The target is a type II toxin-antitoxin system PemK/MazF family toxin.

Target sequence: MQREIQQGEIYWSSQPFIKCHIQKGSRPYLVISSRNSRGYVTVLPVTSKIKIIANRDNIVVKGKRNQVLLDQPQTVPISTLGRYLDRLNPEEVNEILIAMFDYFSCFK

Starting minibinder: MRRRRLTNEEIYEGLQEIVEFLEENGIPRENADVINRNFAAIAYYLEEQAERQGDKKILKKLKKLAKRMQKLQKKYGVPDLLAELD

Backbone model:
């Protein structure tokens, strides 16, 4: 039986996601919600290329600094997730959630 | 402001405020895609958390709020990203 996906987990995946560049190959995605019974997850892209811009939040992946792209959430089939990479603790996930709400204030 | 974990009710209230804002002001064209995707992401987050906790009141409230957002999606021509909420 395949492993159930848990909130806060980070997986390698190749998604048709592009904001600035079309990148081929796998990149890390943070799971913020898992719909295991329905076969979908909602993910945010993760990058090790650090930039100081407002739509990103800082996280640590495998002991190294990474950033989450807050403006690019996607809901995708669980089957598109590749290998497990790491997991954020619940406090780190809560911080991402707060950052997503803070990002909404930009639209008011 | 990163003080404490948000409760289910606080997350719901945040989503409700967004819906009320959009009902009053419309979905801005230049941000419609990001607004739509971020709302759905937070809504699914709340649904998963409420399901794990057996929080049936929040689940019922979220379903009603999702229907309000789906009306906005239809009115402003953005994709229905909430079809998988039950």
């Amino acid at each position: 039986m395949q492993r159930e996906i848990q909130q806060g987990e980070i997986y390698w995946s190749s998604q048709p996601f592009i904001k600035c560049h079309i990148q081929k190959g796998s990149r890390p995605y943070l799971v913020i919600s898992s719909r295991n019974s329905r076969g979908y997850v909602t993910v945010l892209p993760v990058t090790s290329k650090i930039k100081i811009i407002a739509n990103r939040d800082n996280i640590v992946v495998k002991g190294k600094r990474n950033q989450v792209l807050l403006d690019q959430p996607q809901t995708v089939p669980i089957s598109t997730l590749g290998r497990y990479l790491d997991r954020l603790n619940p406090e780190e996930v809560n911080e991402i959630l707060i950052a997503m709400f803070d990002y909404f204030s930009c639209f008011k | 402001m990163r003080r404490r974990r948000l409760t289910n009710e606080e997350i719901y209230e945040g989503l409700q405020e967004i819906v009320e804002f959009l009902e009053e002001n419309g979905i801005p064209r230049e941000n419609a895609d990001v607004i739509n995707r971020n709302f759905a992401a937070i809504a699914y987050y709340l649904e998963e958390q409420a399901e794990r906790q057996g929080d049936k009141k929040i689940l019922k409230k979220l379903k009603k709020l999702a229907k309000r957002m789906q009306k906005l999606q239809k009115k402003y021509g953005v994709p229905d990203l909430l079809a998988e909420l039950d």

All structures and effects of sequence changes described here are computed predictions, not measurements.

The first mutant is L6V. The binder's loop residue L6 rests against target L97, I98 and F101, with its backbone hydrogen-bonded to target N94. At first pass, the replacement is predicted to hurt binding badly. No reliable docked arrangement emerges, perhaps because valine is too short to reach this hydrophobic patch.

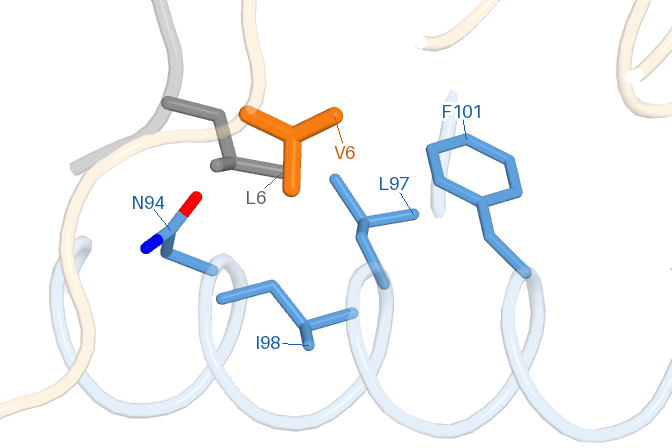
L6V, with the old side chain gray, the new one orange, and target N94, L97, I98 and F101 blue. In every panel, a dashed line is a polar contact in that particular model; the discussion ignores those that don't recur across predictions.

Next come R5Y, E48K and R52Q. Binder R5 touches target N94, while on helix 2, E48 hydrogen-bonds to target S33 and S34, and R52 grazes target Q7. Modelling suggests a far less potent binder than the parent sequence. Its placement is uncertain, and the charge reversal at 48 is only one possible cause.

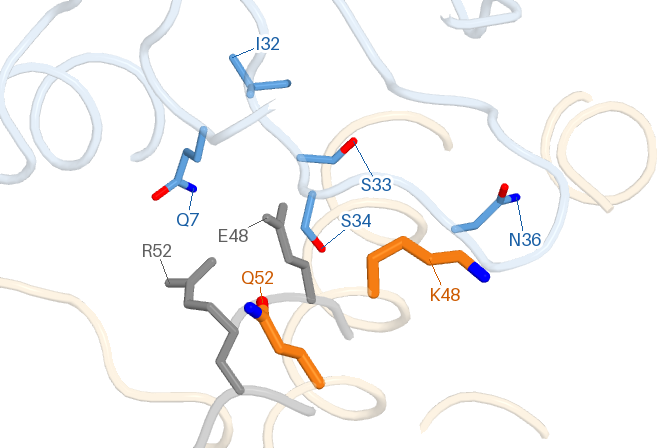
E48K and R52Q near target Q7, S33 and S34.

I18N, R37Y and Y44N alter residues that meet, respectively, target F101 and F104, D71 and P73, and S33 and R35. One would expect this mutant to bind much more weakly. It finds no convincing fit, and a polar asparagine facing phenylalanines may be partly responsible.

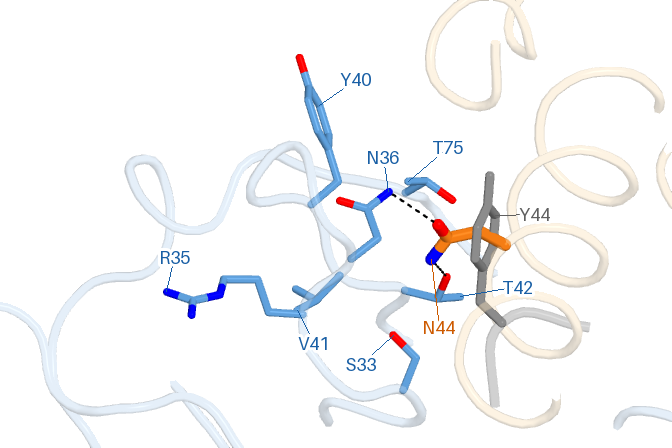
Y44N near target S33, R35 and Y40.

In the mutant G14Y, K57E, E84Y, the original glycine skims target F101, the lysine has no steady partner, and the glutamate lies against target Y40, with backbone hydrogen bonds to target R35 and R38. Grafting these onto the parent sequence greatly loosens its predicted grip. Y14 meets target F101, and Y84 adds target T75 but releases R35. Binder L6 and I11 both leave target L97, so bulk at 14 may be levering them away.

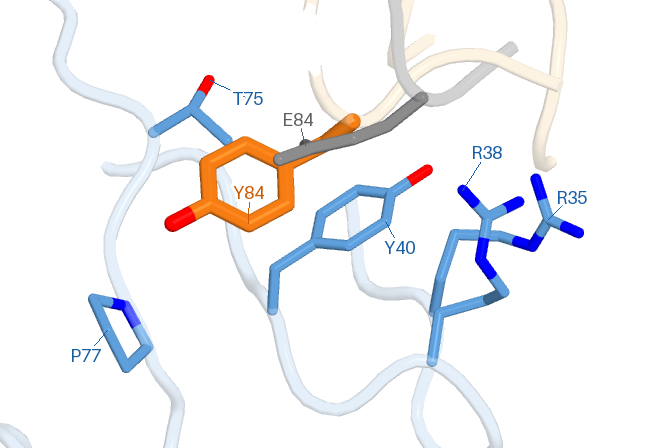
E84Y near target R35, R38, Y40 and T75.

Now take A41I, I42T and L85Y. On helix 2, A41 sits against target P73 and I42 against target L97, M100 and F101, while L85 in the tail brushes target R35. The prediction is that binding suffers severely. With no dependable complex to inspect, I can only suspect crowding at 41 or lost hydrophobic surface at 42.

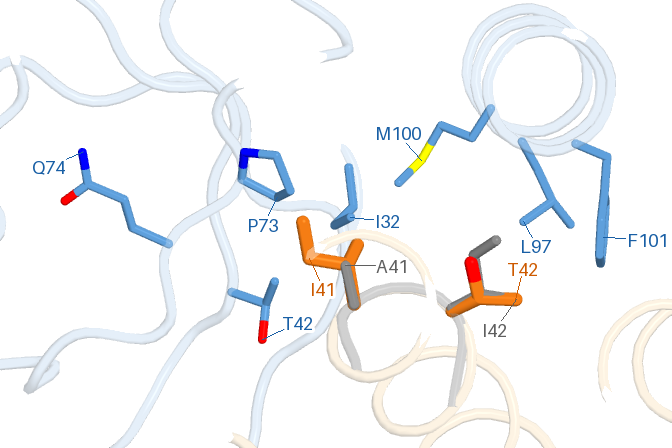
A41I and I42T laid onto the parent's pose, near target P73, L97, M100 and F101.

F21H, V34Q and E47K replace a ring lying against target K108, a valine touching target D71, Y103 and F107, and a glutamate paired with target R35. They are predicted to make the binder far less potent. Q34 hydrogen-bonds to target D71 and Y103 but leaves F107, H21 makes only glancing contact, and the salt bridge at 47 disappears. The new polar bonds apparently cannot cover the losses.

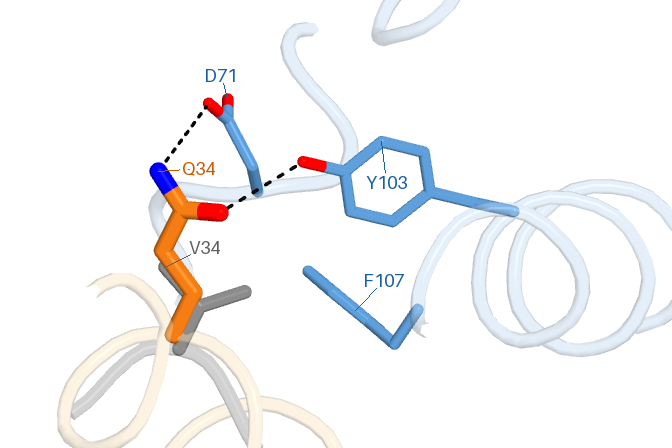
V34Q near target D71, Y103 and F107.

R37Y, Y44F and E47K all fall on helix 2, where R37 hydrogen-bonds to the backbone of target D71 and P73, Y44 bonds to target S33, and E47 pairs with target R35. We would expect weaker binding than with the parent sequence. Y37 still touches target P73, but those polar links are gone, which plausibly explains the decline.

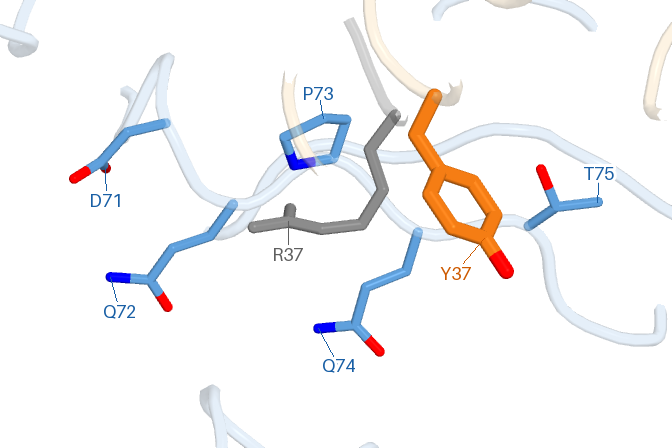
R37Y near target D71, Q72 and P73.

R2H, E48S and E84V change a residue skimming target E95, one bonded to target S33 and S34, and one beside target R35, R38 and Y40. Adding them leaves the computed grip about unchanged. S48 still bonds to target S34, and V84 keeps the backbone bond to target R35, suggesting that neither glutamate is essential. The parent sequence stays.

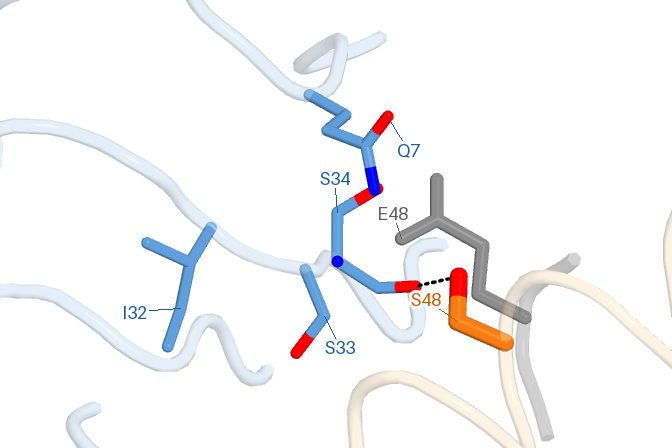
E48S near target Q7, S33 and S34.

Of the residues changed by G26E, N31K and A83G, only N31 steadily touches the target, at F107. This set seems to hurt predicted binding. K31 keeps that contact and the others still make none, so the contacts do not explain the drop.

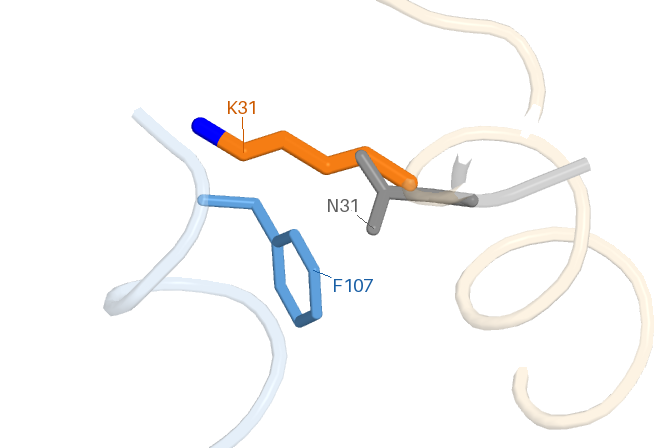
N31K beside target F107.

R37V, Y45K and E48L revisit two hydrogen-bonding positions on helix 2 and also replace a tyrosine lying across target Q7, V93 and L97. The mutant is modelled as much less potent. It has no well-defined binding position, and placing a charge against valine and leucine probably contributes.

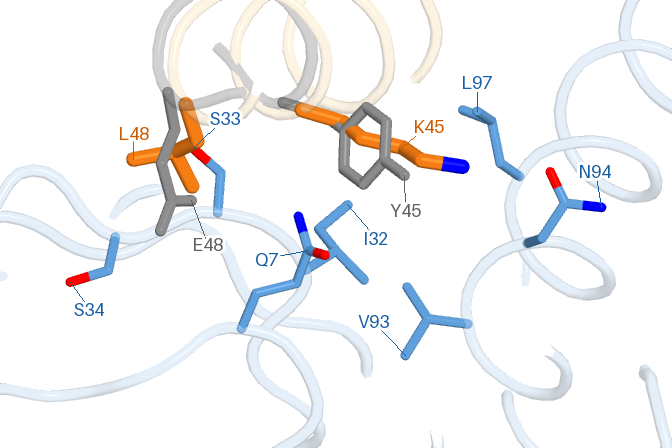
Y45K and E48L laid onto the parent's pose, near target Q7, S33, V93 and L97.

R5I, E84Y and D86N sit in the terminal loops, where R5 touches target N94, E84 meets target R35, R38 and Y40, and D86 forms a salt bridge with target R38. One would expect this mutant to bind more tightly, and it becomes the parent sequence. I5 reaches target P90 as well as N94, Y84 lies against target Y40, and N86 gives up the salt bridge. Nonpolar packing may outweigh that loss, though no replacement can be credited alone.

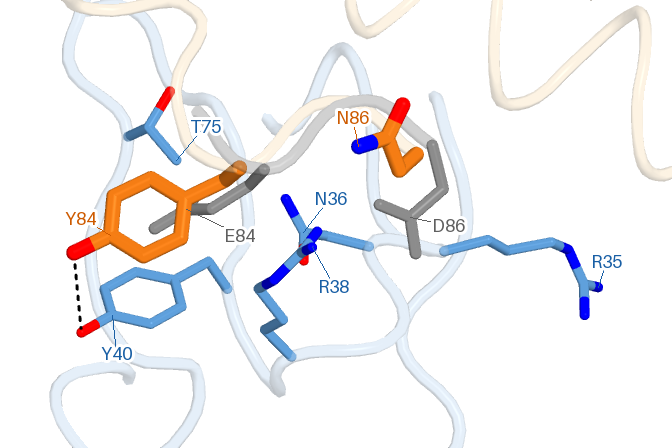
E84Y and D86N near target R35, R38 and Y40.

N38Y changes a helix 2 asparagine that hydrogen-bonds to the backbone of target L70 and touches target P73 and F104. On the new parent sequence, it sharply loosens the predicted grip. The tyrosine reaches target L70, P73, M100, Y103 and F104, but binder V34 leaves target D71 and binder R37 loses its bond to target P73. The ring may be too large, displacing its neighbours.

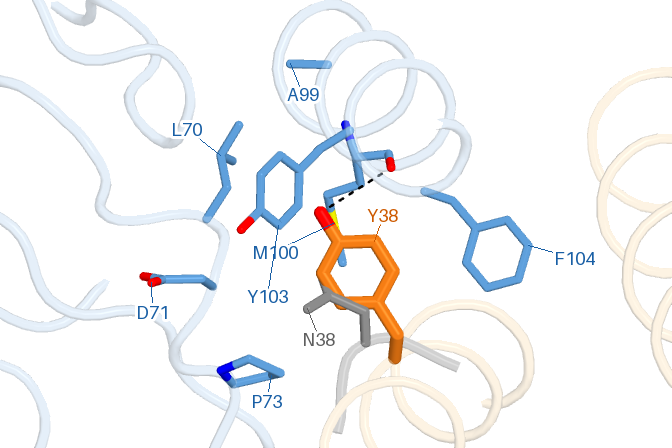
N38Y near target L70, P73, M100, Y103 and F104.

N38L replaces the same asparagine beside target L70, P73 and F104. This is predicted to help binding, and it is carried forward. Leucine gives up the hydrogen bond and settles against target M100, Y103 and F104. The pocket appears to prefer a medium-sized hydrophobic side chain.

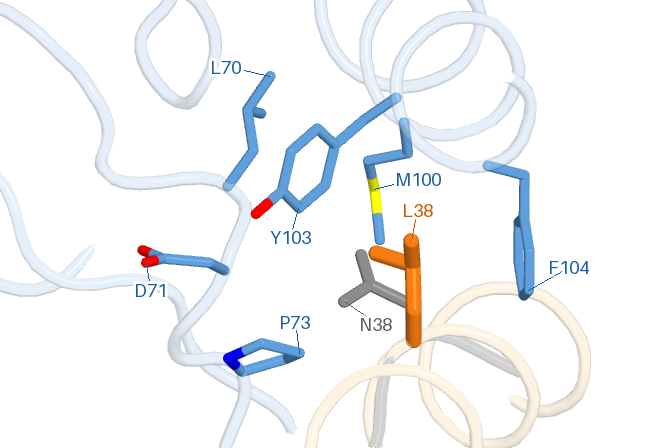
N38L near target M100, Y103 and F104.

N31D puts a negative charge on the helix 2 residue touching target F107. The mutant comes out about as potent as the parent sequence in the prediction, and is not kept. Aspartate preserves the contact, probably because its shape is so close to asparagine's.

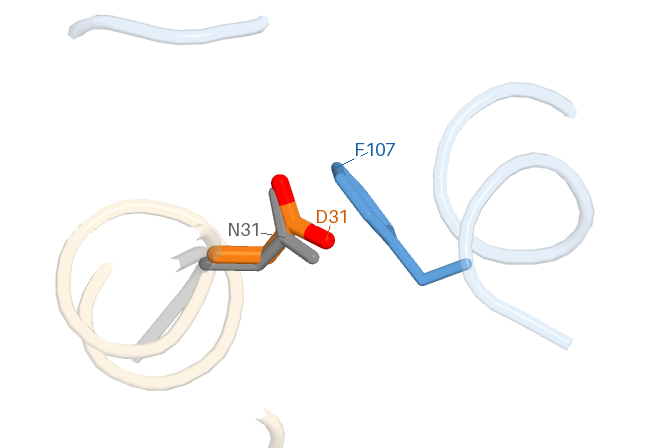
N31D beside target F107.

With M1R, I35K and L38V, the old methionine grazes target E95, the isoleucine covers target F104 and F107, and the leucine meets target M100, Y103 and F104. Much weaker binding is expected. K35 loses target F104, and V38 no longer reaches target M100 or Y103. Both plausibly leave this hydrophobic surface poorly covered, though their effects cannot be separated.

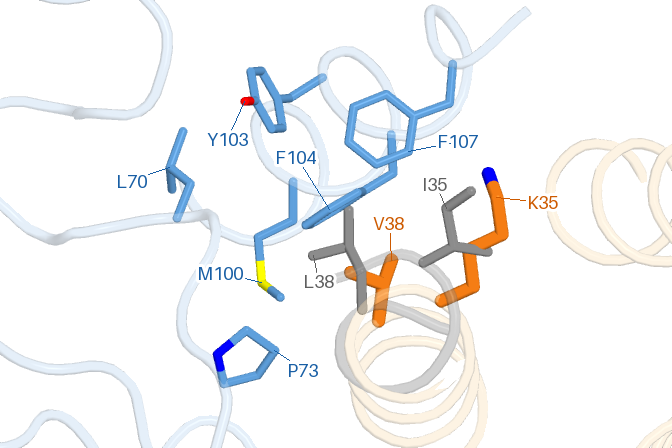
L38V and I35K near target M100, Y103, F104 and F107.

Y45F removes the hydroxyl from a ring now touching target Q7, I32, V93 and L97. The modelled grip is essentially unchanged, and the parent sequence keeps tyrosine. Phenylalanine makes the same contacts, so the ring seems to do the work.

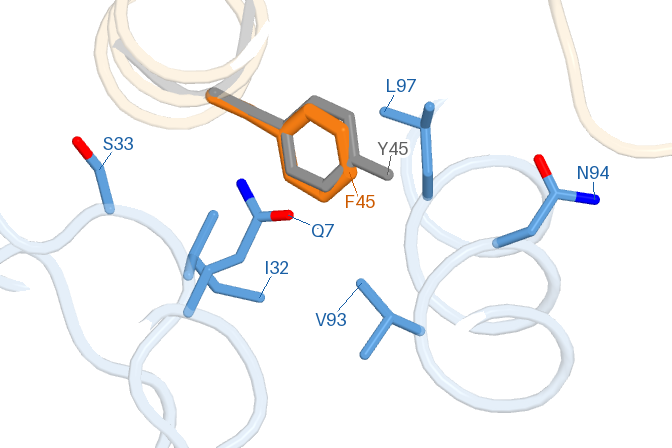
Y45F near target Q7, I32, V93 and L97.

I11L, N31D and R52K change a helix 1 residue against target L97 and F101, the neighbour of target F107, and a residue brushing target Q7. Together they seem to help predicted binding, and all are kept. Each retains its partners, while binder E17 and F21 gain contact with target F104 and some contacts elsewhere lapse, including binder L6 with target L97. Since N31D alone is neutral, a small adjustment of helix 1 around L11 is plausible but unproven.

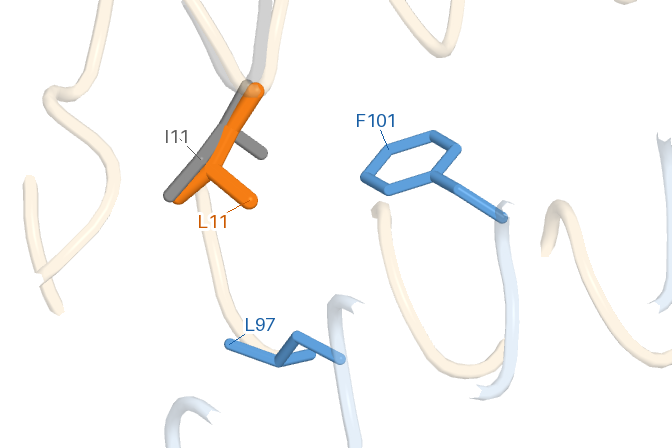
I11L near target L97 and F101.

The best design carries R5I, I11L, N31D, N38L, R52K, E84Y and D86N, and is predicted to bind far better than the start, with a confidently modelled interface.

Final sequence: MRRRILTNEELYEGLQEIVEFLEENGIPREDADVINRLFAAIAYYLEEQAEKQGDKKILKKLKKLAKRMQKLQKKYGVPDLLAYLN

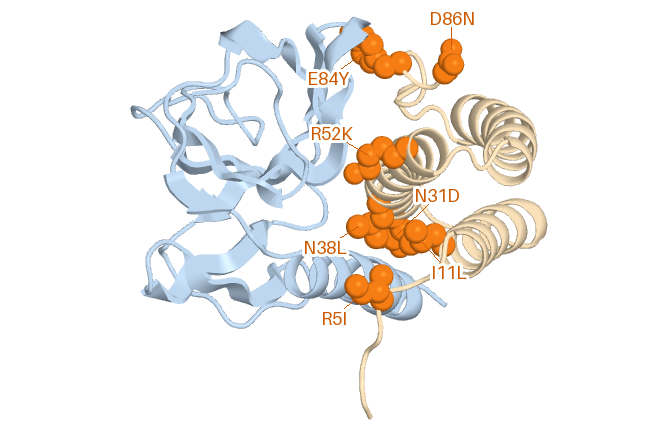
The final complex, with the target pale blue, the binder pale orange, and side chains that differ from the start as orange spheres.

The predictions favor a binder that covers the target's hydrophobic helical face, from V93 to F107, with closely fitting nonpolar side chains. On the binder, that means leucine at 6, leucine or isoleucine at 11, and an aromatic ring at 45, with I18, F21, V34, I35 and I42 retained, although those five are tested only alongside other replacements. Position 38 gives the clearest lesson about size: leucine is favored over asparagine, tyrosine appears too bulky, and valine may be too short.

Around this core, the favored designs keep binder R37 bonded to target D71 and binder E47 paired with target R35, while binder positions 48, 84 and 86 can give up their charge in some combinations. The predictions argue against shortening binder L6, putting charged or polar groups in place of the core hydrophobic residues, and adding bulk that gains contacts for one residue at its neighbours' expense.